# Side-chain chemistry at the interface between a minibinder and a Spirochaeta regulator

The binder covered a largely helical surface of a putative transcriptional regulator from Spirochaeta, where nonpolar side chains lay among charged residues and stretches of loop.

The target sequence was: MKKIAACCSPATPHDTPENRERYWQMARALGNPARLEIVSFLRSHAGCFTGNIVNSLPLAQATVSQHLKVLRSAGIIQGTTSGPATSYCLDARSLEWFAEQTRTMIPPGGSDA

The 68-residue starting binder was: SDYWILVIIQFIIRLLLGKDPDEDIERLFELAKDNEKVQRLADELEEAKKSGNLEEEALKIFREILSS

Backbone model:
């Protein structure tokens, strides 16, 4: 049983004046299948350490580490150092914000000529 | 027109957040009125939902879109 409450930090301030820039930073970070697989893994295994991710996905350790840096920089995941290891969890509020922003940017039937 | 990439990313993210995919698939069919590519995407996701492999299939489709 994972320590979900201890892993998940407070919601990021995604209502900042830089909302457009943050949206595209998140979109670029999520626009990679390997990174989406990491996100999917963390949804199923909240509070996972880097080693858990490396052992569970067909990716080299250095590749996983680089993807985690990109995801963390974009605010998609939060890292908490507890002893010798960093545990990661999804920032669900940031992901919900991203999905809602995408919905408003691509309205049904109206903007696609 | 790269917004289809955003649409599939949004779909995957909402699925991972535990949202009911029926609403999102319905929205995809609405977006598909003038786009056969999006129509096929919506059809594939609906079939994947019935088979119970929706999360895996959505990621597979995303890979295919990016590799072409």
């Amino acid at each position: 049983m994972k320590k979900i409450a201890a892993c998940c930090s407070p919601a990021t301030p995604h209502d900042t004046p830089e909302n457009r820039e943050r949206y595209w930073q998140m979109a670029r970070a999520l626009g990679n299948p390997a990174r989406l697989e990491i996100v999917s893994f963390l949804r199923s295994h909240a509070g996972c350490f880097t080693g858990n991710i490396v052992n569970s996905l067909p990716l080299a350790q250095a590749t996983v580490s680089q993807h985690l840096k990109v995801l963390r920089s974009a605010g998609i995941i939060q890292g908490t150092t507890s002893g010798p290891a960093t545990s990661y969890c999804l920032d669900a509020r940031s992901l919900e914000w991203f999905a809602e922003q995408t919905r408003t940017m691509i309205p049904p039937g109206g903007s696609d000529a | 027109s790269d917004y289809w990439i955003l649409v599939i990313i949004q779909f995957i993210i909402r699925l991972l957040l535990g949202k009911d995919p029926d609403e999102d698939i319905e929205r995809l069919f609405e977006l598909a009125k003038d786009n056969e590519k999006v129509q096929r995407l919506a059809d594939e996701l609906e079939e994947a939902k019935k088979s119970g492999n929706l999360e895996e299939e959505a990621l597979k489709i995303f890979r295919e879109i990016l590799s072409s």

All structures and changes in binding described here were computed, and none was tested by experiment.

In the starting model, binder helix 1 lay against target Trp24, Leu30, Leu36, Leu95, Phe98 and Ile106. Helix 2 reached target Arg103, and helix 4 covered the target's Gly31–Pro33 loop and the helix after it. Below, residues belong to the binder unless assigned to the target. Each variant was built on and compared with the best design so far, and its mutations were carried forward only where stated.

1. The Leu31Val and Phe62His variant was expected to bind far less tightly than the starting design. Leu31 had touched target Pro108, while Phe62 had covered target Gly31, Asn32, Pro33 and Leu36. Both replacements reduced nonpolar surface, but no reliable complex emerged to show which mattered.

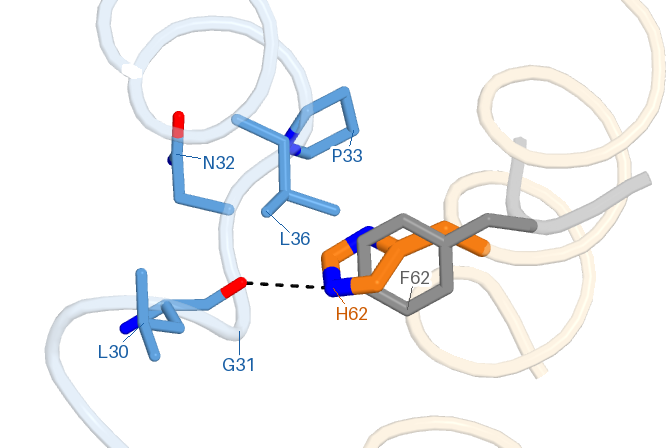
Phe62His beside target Leu30 to Pro33 and Leu36, with the old side chain gray, the new one orange and target residues blue. Only one of the repeated predictions is pictured each time, with dashes for its possible hydrogen bonds; the discussion ignores those that don't recur across predictions.

2. Introducing Tyr3Phe, Trp4Arg, Leu16Arg and Leu66Arg was predicted to lower binding sharply. Leu16 had rested against target Val39 and Ser40; Arg16 hydrogen-bonded to that serine but brought a possibly repulsive charge near target Arg43. Arg66 exchanged packing against target Pro33 for a hydrogen bond to the target's Gly31 backbone. Position 3 shifted from target Ile106 to Met105, and position 4 made no lasting contact.

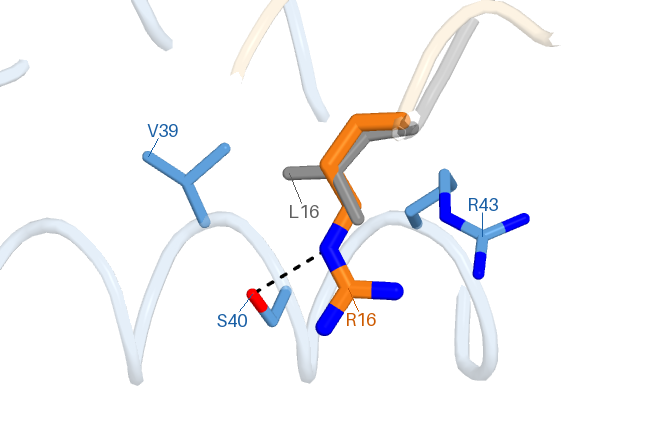
Leu16Arg beside target Val39, Ser40 and Arg43.

3. With Glu30Met and Glu55Trp, the modeled binder held the target less firmly. Trp55 retained a hydrogen bond to target Ser40 but lost the glutamate's salt bridge with target Arg43. Since position 30 made no steady contact, the missing charge pair was a plausible cause.

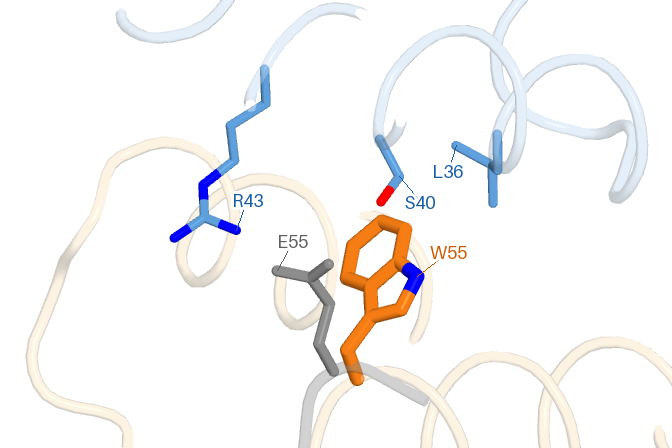
Glu55Trp beside target Leu36, Ser40 and Arg43.

4. The Ile9Asp and Leu17Phe variant was expected to bind much more weakly. Ile9 had met target Leu30 and Phe98, and Leu17 had met target Ala92, Leu95 and Glu96. The variant could not be placed reliably, although burying a carboxylate among nonpolar residues would probably be costly.

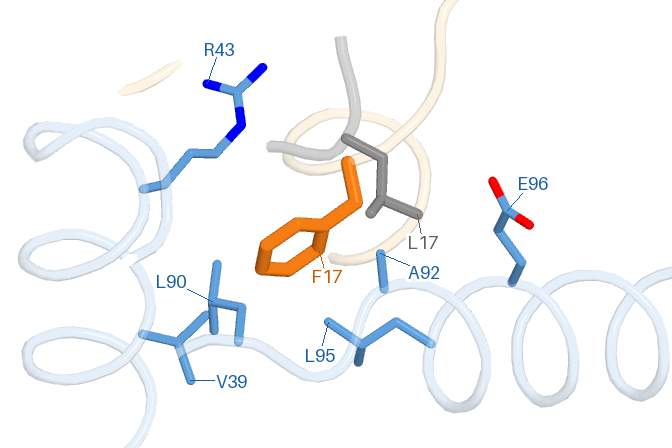
Leu17Phe beside target Val39, Ala92, Leu95 and Glu96.

5. Introducing Arg14Tyr, Leu16Gly, Arg27Leu and Leu31Phe greatly lowered predicted binding and left the binder's position uncertain. Leucine could not reproduce the hydrogen bonds from Arg27 to the target backbone at Arg103 and Ile106. Glycine removed the side chain covering target Val39 and Ser40 and may also have loosened helix 1.

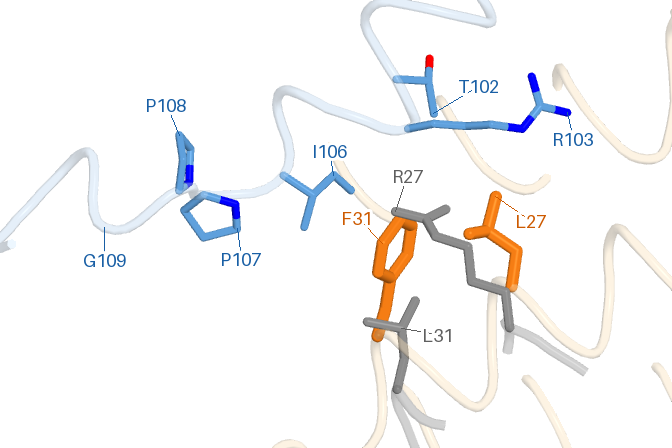
Arg27Leu and Leu31Phe beside target Arg103, Ile106 and Pro108.

6. With Ile12Val and Asn35Gln, the binder was predicted to hold the target far less firmly. Ile12 had touched target Leu36, whereas Asn35 lay in a loop without a steady partner. No dependable complex resulted, and the contacts did not explain so large a loss from such conservative mutations.

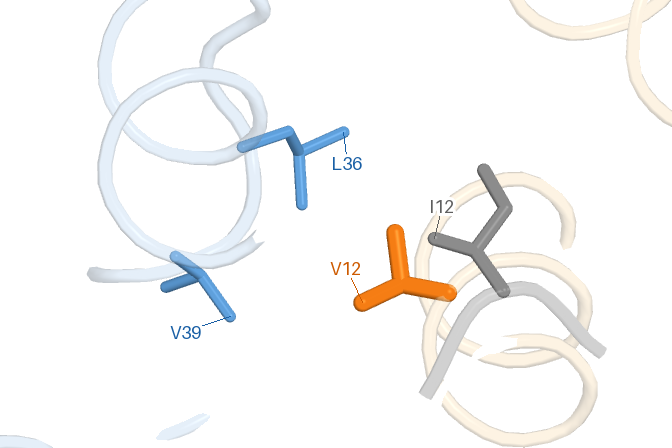
Ile12Val beside target Leu36 and Val39.

7. The Ile9Phe, Leu17Lys, Lys19Tyr and Arg63Ala variant was expected to bind far less tightly. It removed the charges through which Lys19 and Arg63 had paired with target Glu96 and Glu37. Added bulk at position 9 and charge at position 17 may also have disrupted nonpolar packing, but the structure was too uncertain to tell.

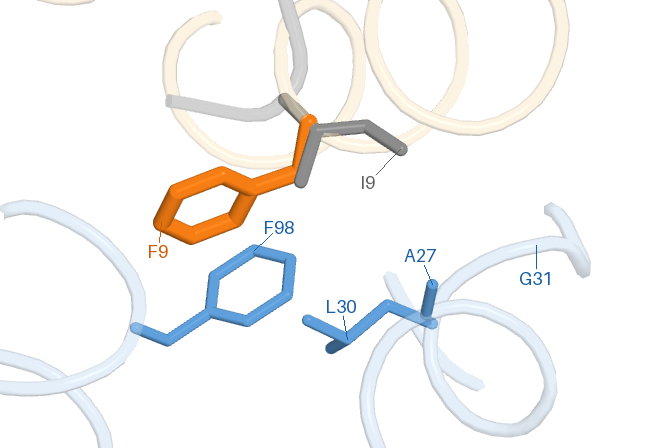
Ile9Phe beside target Ala27, Leu30, Gly31 and Phe98.

8. Introducing Leu17Tyr and Phe62Leu was predicted to weaken binding greatly, with no well-defined arrangement of the two proteins. Tyrosine may have been too large for the site at target Ala92 and Leu95, while leucine may have covered the target's Gly31–Pro33 loop less well than a flat ring.

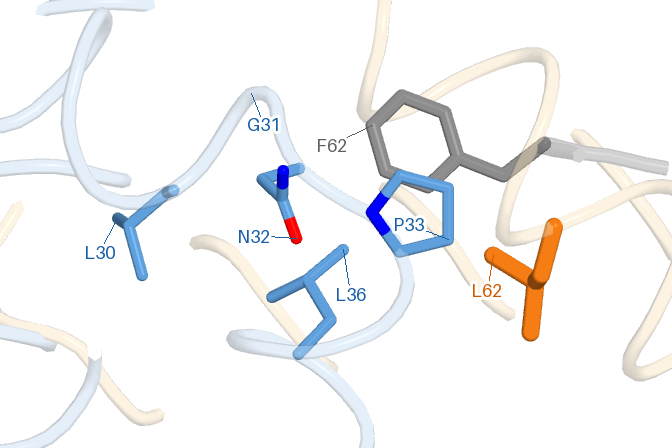
Phe62Leu, with the variant laid onto the earlier design's pose, beside target Leu30 to Pro33 and Leu36.

9. With Glu55Thr and Leu66Thr, the modeled binder gripped the target less firmly. Thr55 lost the links to target Ser40 and Arg43, and Thr66 only grazed target Gly31 and Pro33, suggesting that both were too short. Nearby, Asn53 gained a hydrogen bond to target Ser44, but Arg63 lost its salt bridge with target Glu37.

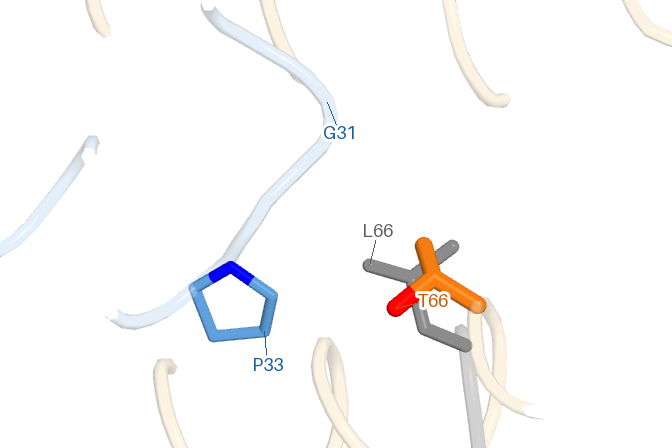
Leu66Thr beside target Gly31 and Pro33.

10. The Leu6His, Gln10Tyr, Glu30Leu and Leu66Asn variant was expected to bind less tightly. His6 added a hydrogen bond to target Tyr23, and Asn66 stayed against target Pro33. Tyr10 reached target Arg103 and Ile106 but gave up the glutamine's hydrogen bond to the target's Ala99 backbone. The broader contact perhaps failed to offset that loss and the greater polarity at positions 6 and 66.

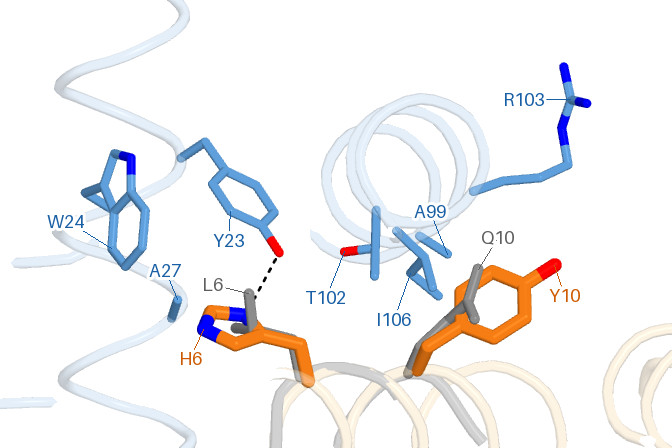
Gln10Tyr and Leu6His beside target Tyr23, Trp24, Ala99, Arg103 and Ile106.

11. Introducing Ile13Arg, Arg27Leu, Glu30Tyr and Glu55Arg lowered computed binding severely and gave no trustworthy complex. Ile13 had nestled against target Leu30 and Leu95, and Glu55 had paired with target Arg43. The new arginines therefore risked burying a charge at one site and turning attraction into repulsion at the other.

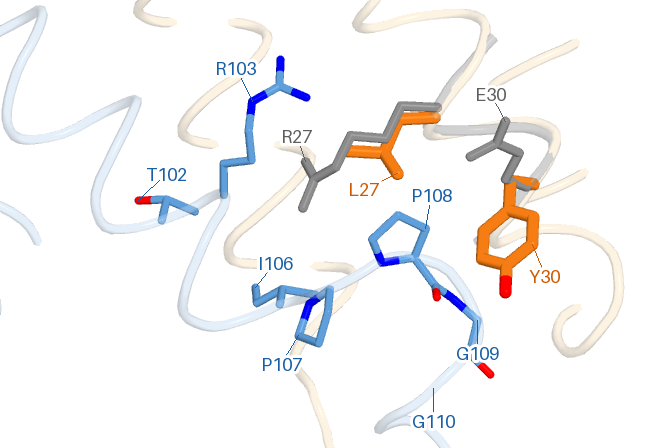
Arg27Leu and Glu30Tyr, with the variant laid onto the earlier design's pose, beside target Arg103 and Ile106 to Gly110.

12. With Asp2Met, Lys33Pro, Leu59Phe and Phe62His, the binder was predicted to hold the target more firmly, and all four mutations were carried forward. Phe59 extended the leucine's contact with target Leu36 to target Glu37 and Ser40. His62 preserved the phenylalanine's contacts and added a hydrogen bond to the target's Leu30 backbone, although Lys19 lost its salt bridge. Positions 2 and 33 made no steady contacts, so helix 4 was the likelier source of the gain. Because Phe62His also appeared in variant 1, the outcome evidently depended on its accompanying mutations.

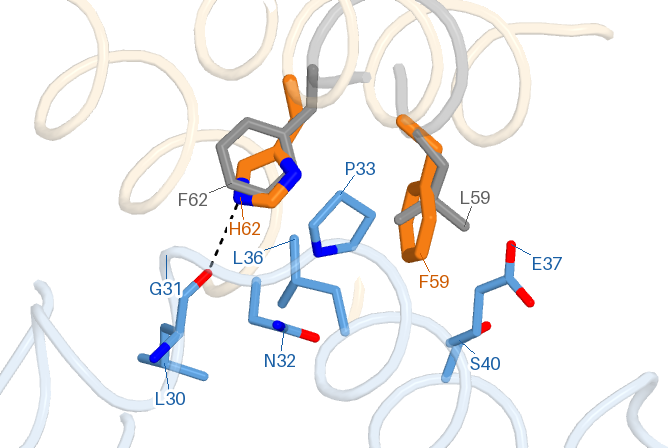
Phe62His and Leu59Phe beside target Leu30, Pro33, Leu36, Glu37 and Ser40.

13. The Leu31Ile and Leu66Phe variant was expected to bind more tightly than variant 12 and became the best design so far. Leu31 had by then lain against target Ile106, whereas Ile31 merely brushed target Pro107. Phe66 kept contact with target Gly31 and Pro33 but not Asn32. An aromatic face may suit glycine and proline, though the contacts alone did not explain the gain.

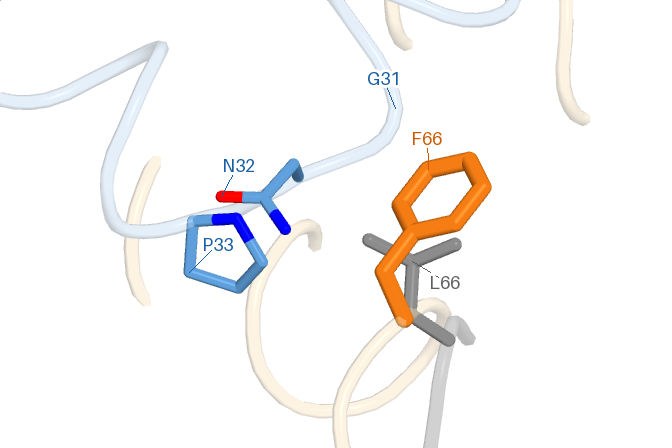
Leu66Phe beside target Gly31, Asn32 and Pro33.

14. Introducing Arg14Val, Lys19Pro, Asp24Asn and Arg27His was predicted to reduce binding greatly. In variant 13, Arg14 had touched target Ala99, Lys19 had again paired with target Glu96, and Arg27 had hydrogen-bonded to the target backbone at Thr102 and Ile106. Shorter replacements probably could not sustain these links, but their placement remained unresolved.

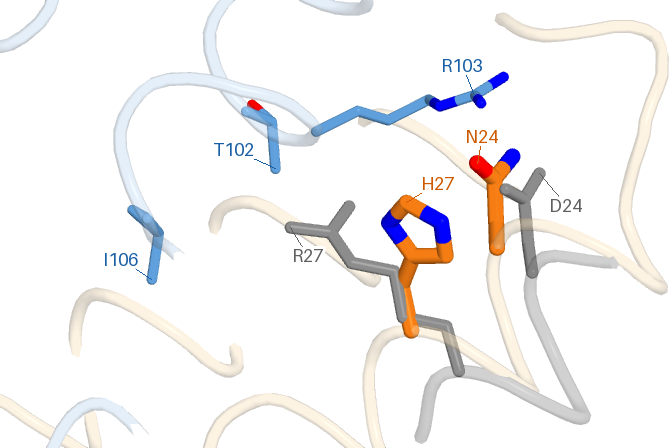
Arg27His and Asp24Asn beside target Thr102, Arg103 and Ile106.

15. With Leu6Gln, His62Ala, Phe66Leu and Ser67Gln, the modeled binder held the target much less firmly. Ala62 lost the histidine's hydrogen bond and loop contacts, scarcely reaching target Leu36. Gln6 hydrogen-bonded to target Tyr23 but no longer met target Ile106. Leu66 still covered the loop and position 67 remained marginal, making positions 62 and 6 the more evident candidates for the loss.

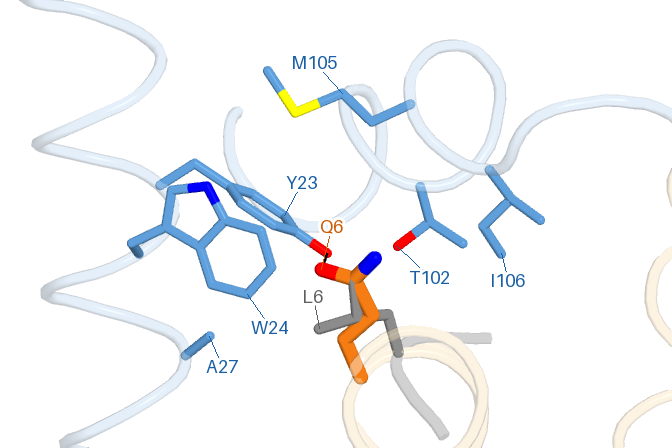
Leu6Gln beside target Tyr23, Trp24 and Ile106.

16. The Leu16Tyr, Leu17Val, Glu23Arg and Ile31Met variant was expected to bind far more weakly and yielded no convincing complex. Leu16 had fitted against target Ser40 and Arg43, and Leu17 against target Leu95 and Glu96. Both fits may have suffered, while Glu23Arg reversed a charge that had paired with target Arg103.

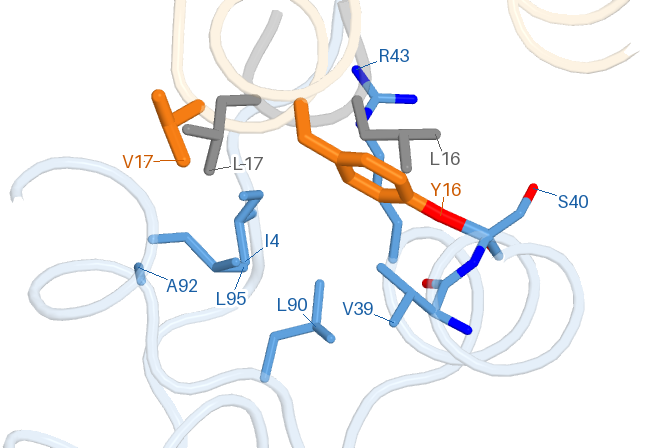
Leu16Tyr and Leu17Val beside target Val39, Ser40, Arg43, Ala92 and Leu95.

17. Introducing Glu55Gly and Phe66Leu lowered predicted binding. Gly55 lost what had become a faint contact with target Ser40, while Leu66 met target Gly31 and Pro33 as phenylalanine had. The result was consistent with a preference for a ring at position 66, although glycine might also have destabilized helix 4.

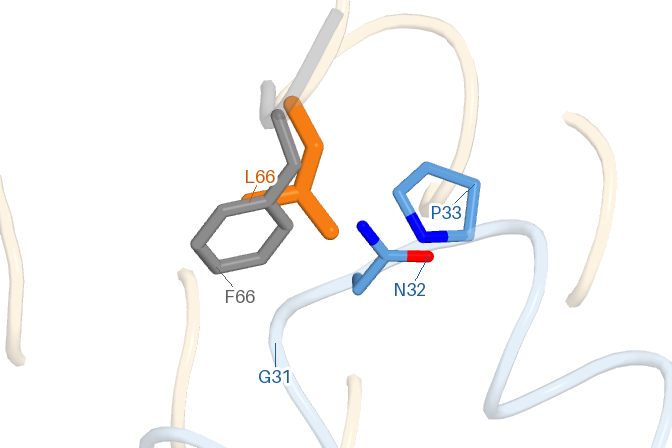
Phe66Leu beside target Gly31, Asn32 and Pro33.

18. With Leu16Ala and Glu23Leu, the binder's computed hold on the target was far weaker. Ala16 still touched target Arg43 but no longer reached target Ser40, and Leu23 lost the salt bridge with target Arg103. Either loss could have contributed, and new contacts from Leu17 and Ile31 apparently did not compensate.

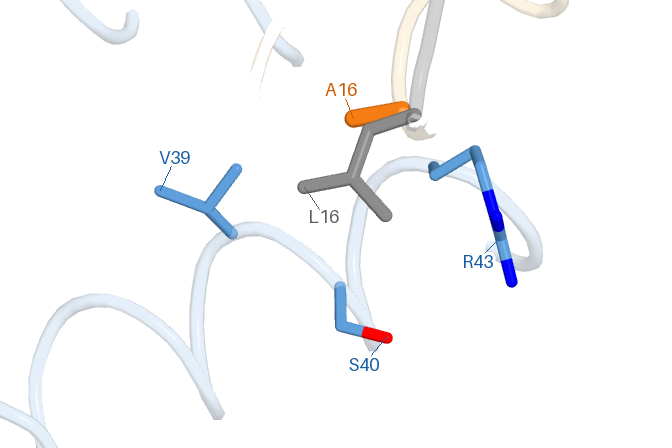
Leu16Ala beside target Val39, Ser40 and Arg43.

Variant 13 was the best design overall and was predicted to bind far more tightly than the starting binder. It carried Asp2Met, Leu31Ile, Lys33Pro, Leu59Phe, Phe62His and Leu66Phe, and its interface was modeled with confidence.

Its sequence was: SMYWILVIIQFIIRLLLGKDPDEDIERLFEIAPDNEKVQRLADELEEAKKSGNLEEEAFKIHREIFSS

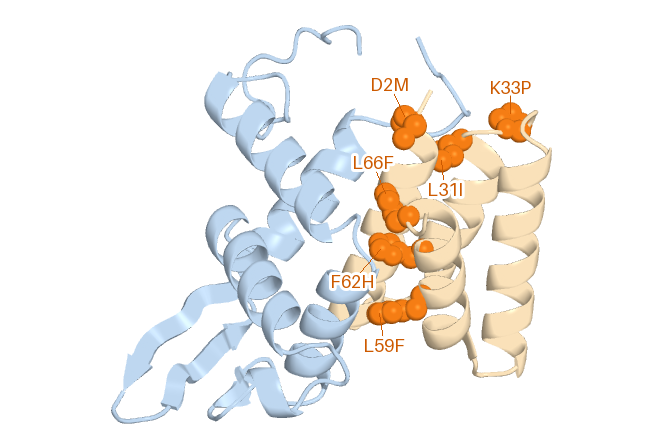
The whole final complex, with the target pale blue, the binder pale orange and side chains that differ from the start as orange spheres.

Because every variant combined mutations, the preferences of individual positions remained inferences. The predictions favored an aliphatic face on helix 1: Leu6 against target Tyr23 and Trp24, isoleucines at 9, 12 and 13 over target Leu30, Leu36, Leu95 and Phe98, and leucines at 16 and 17. On helix 4 they favored rings, with Phe59 over target Leu36, Glu37 and Ser40, His62 hydrogen-bonding to the target's Leu30 backbone, and Phe66 against target Gly31 and Pro33.

Around this core, the favored design used Gln10 and Arg27 to hydrogen-bond to the target backbone, and paired Lys19, Glu23 and Arg63 with target Glu96, Arg103 and Glu37, respectively. The predictions argued against placing charges on the nonpolar face, resizing its side chains, removing the ring at position 62, or giving up acidic residues near target Arg43 and Arg103.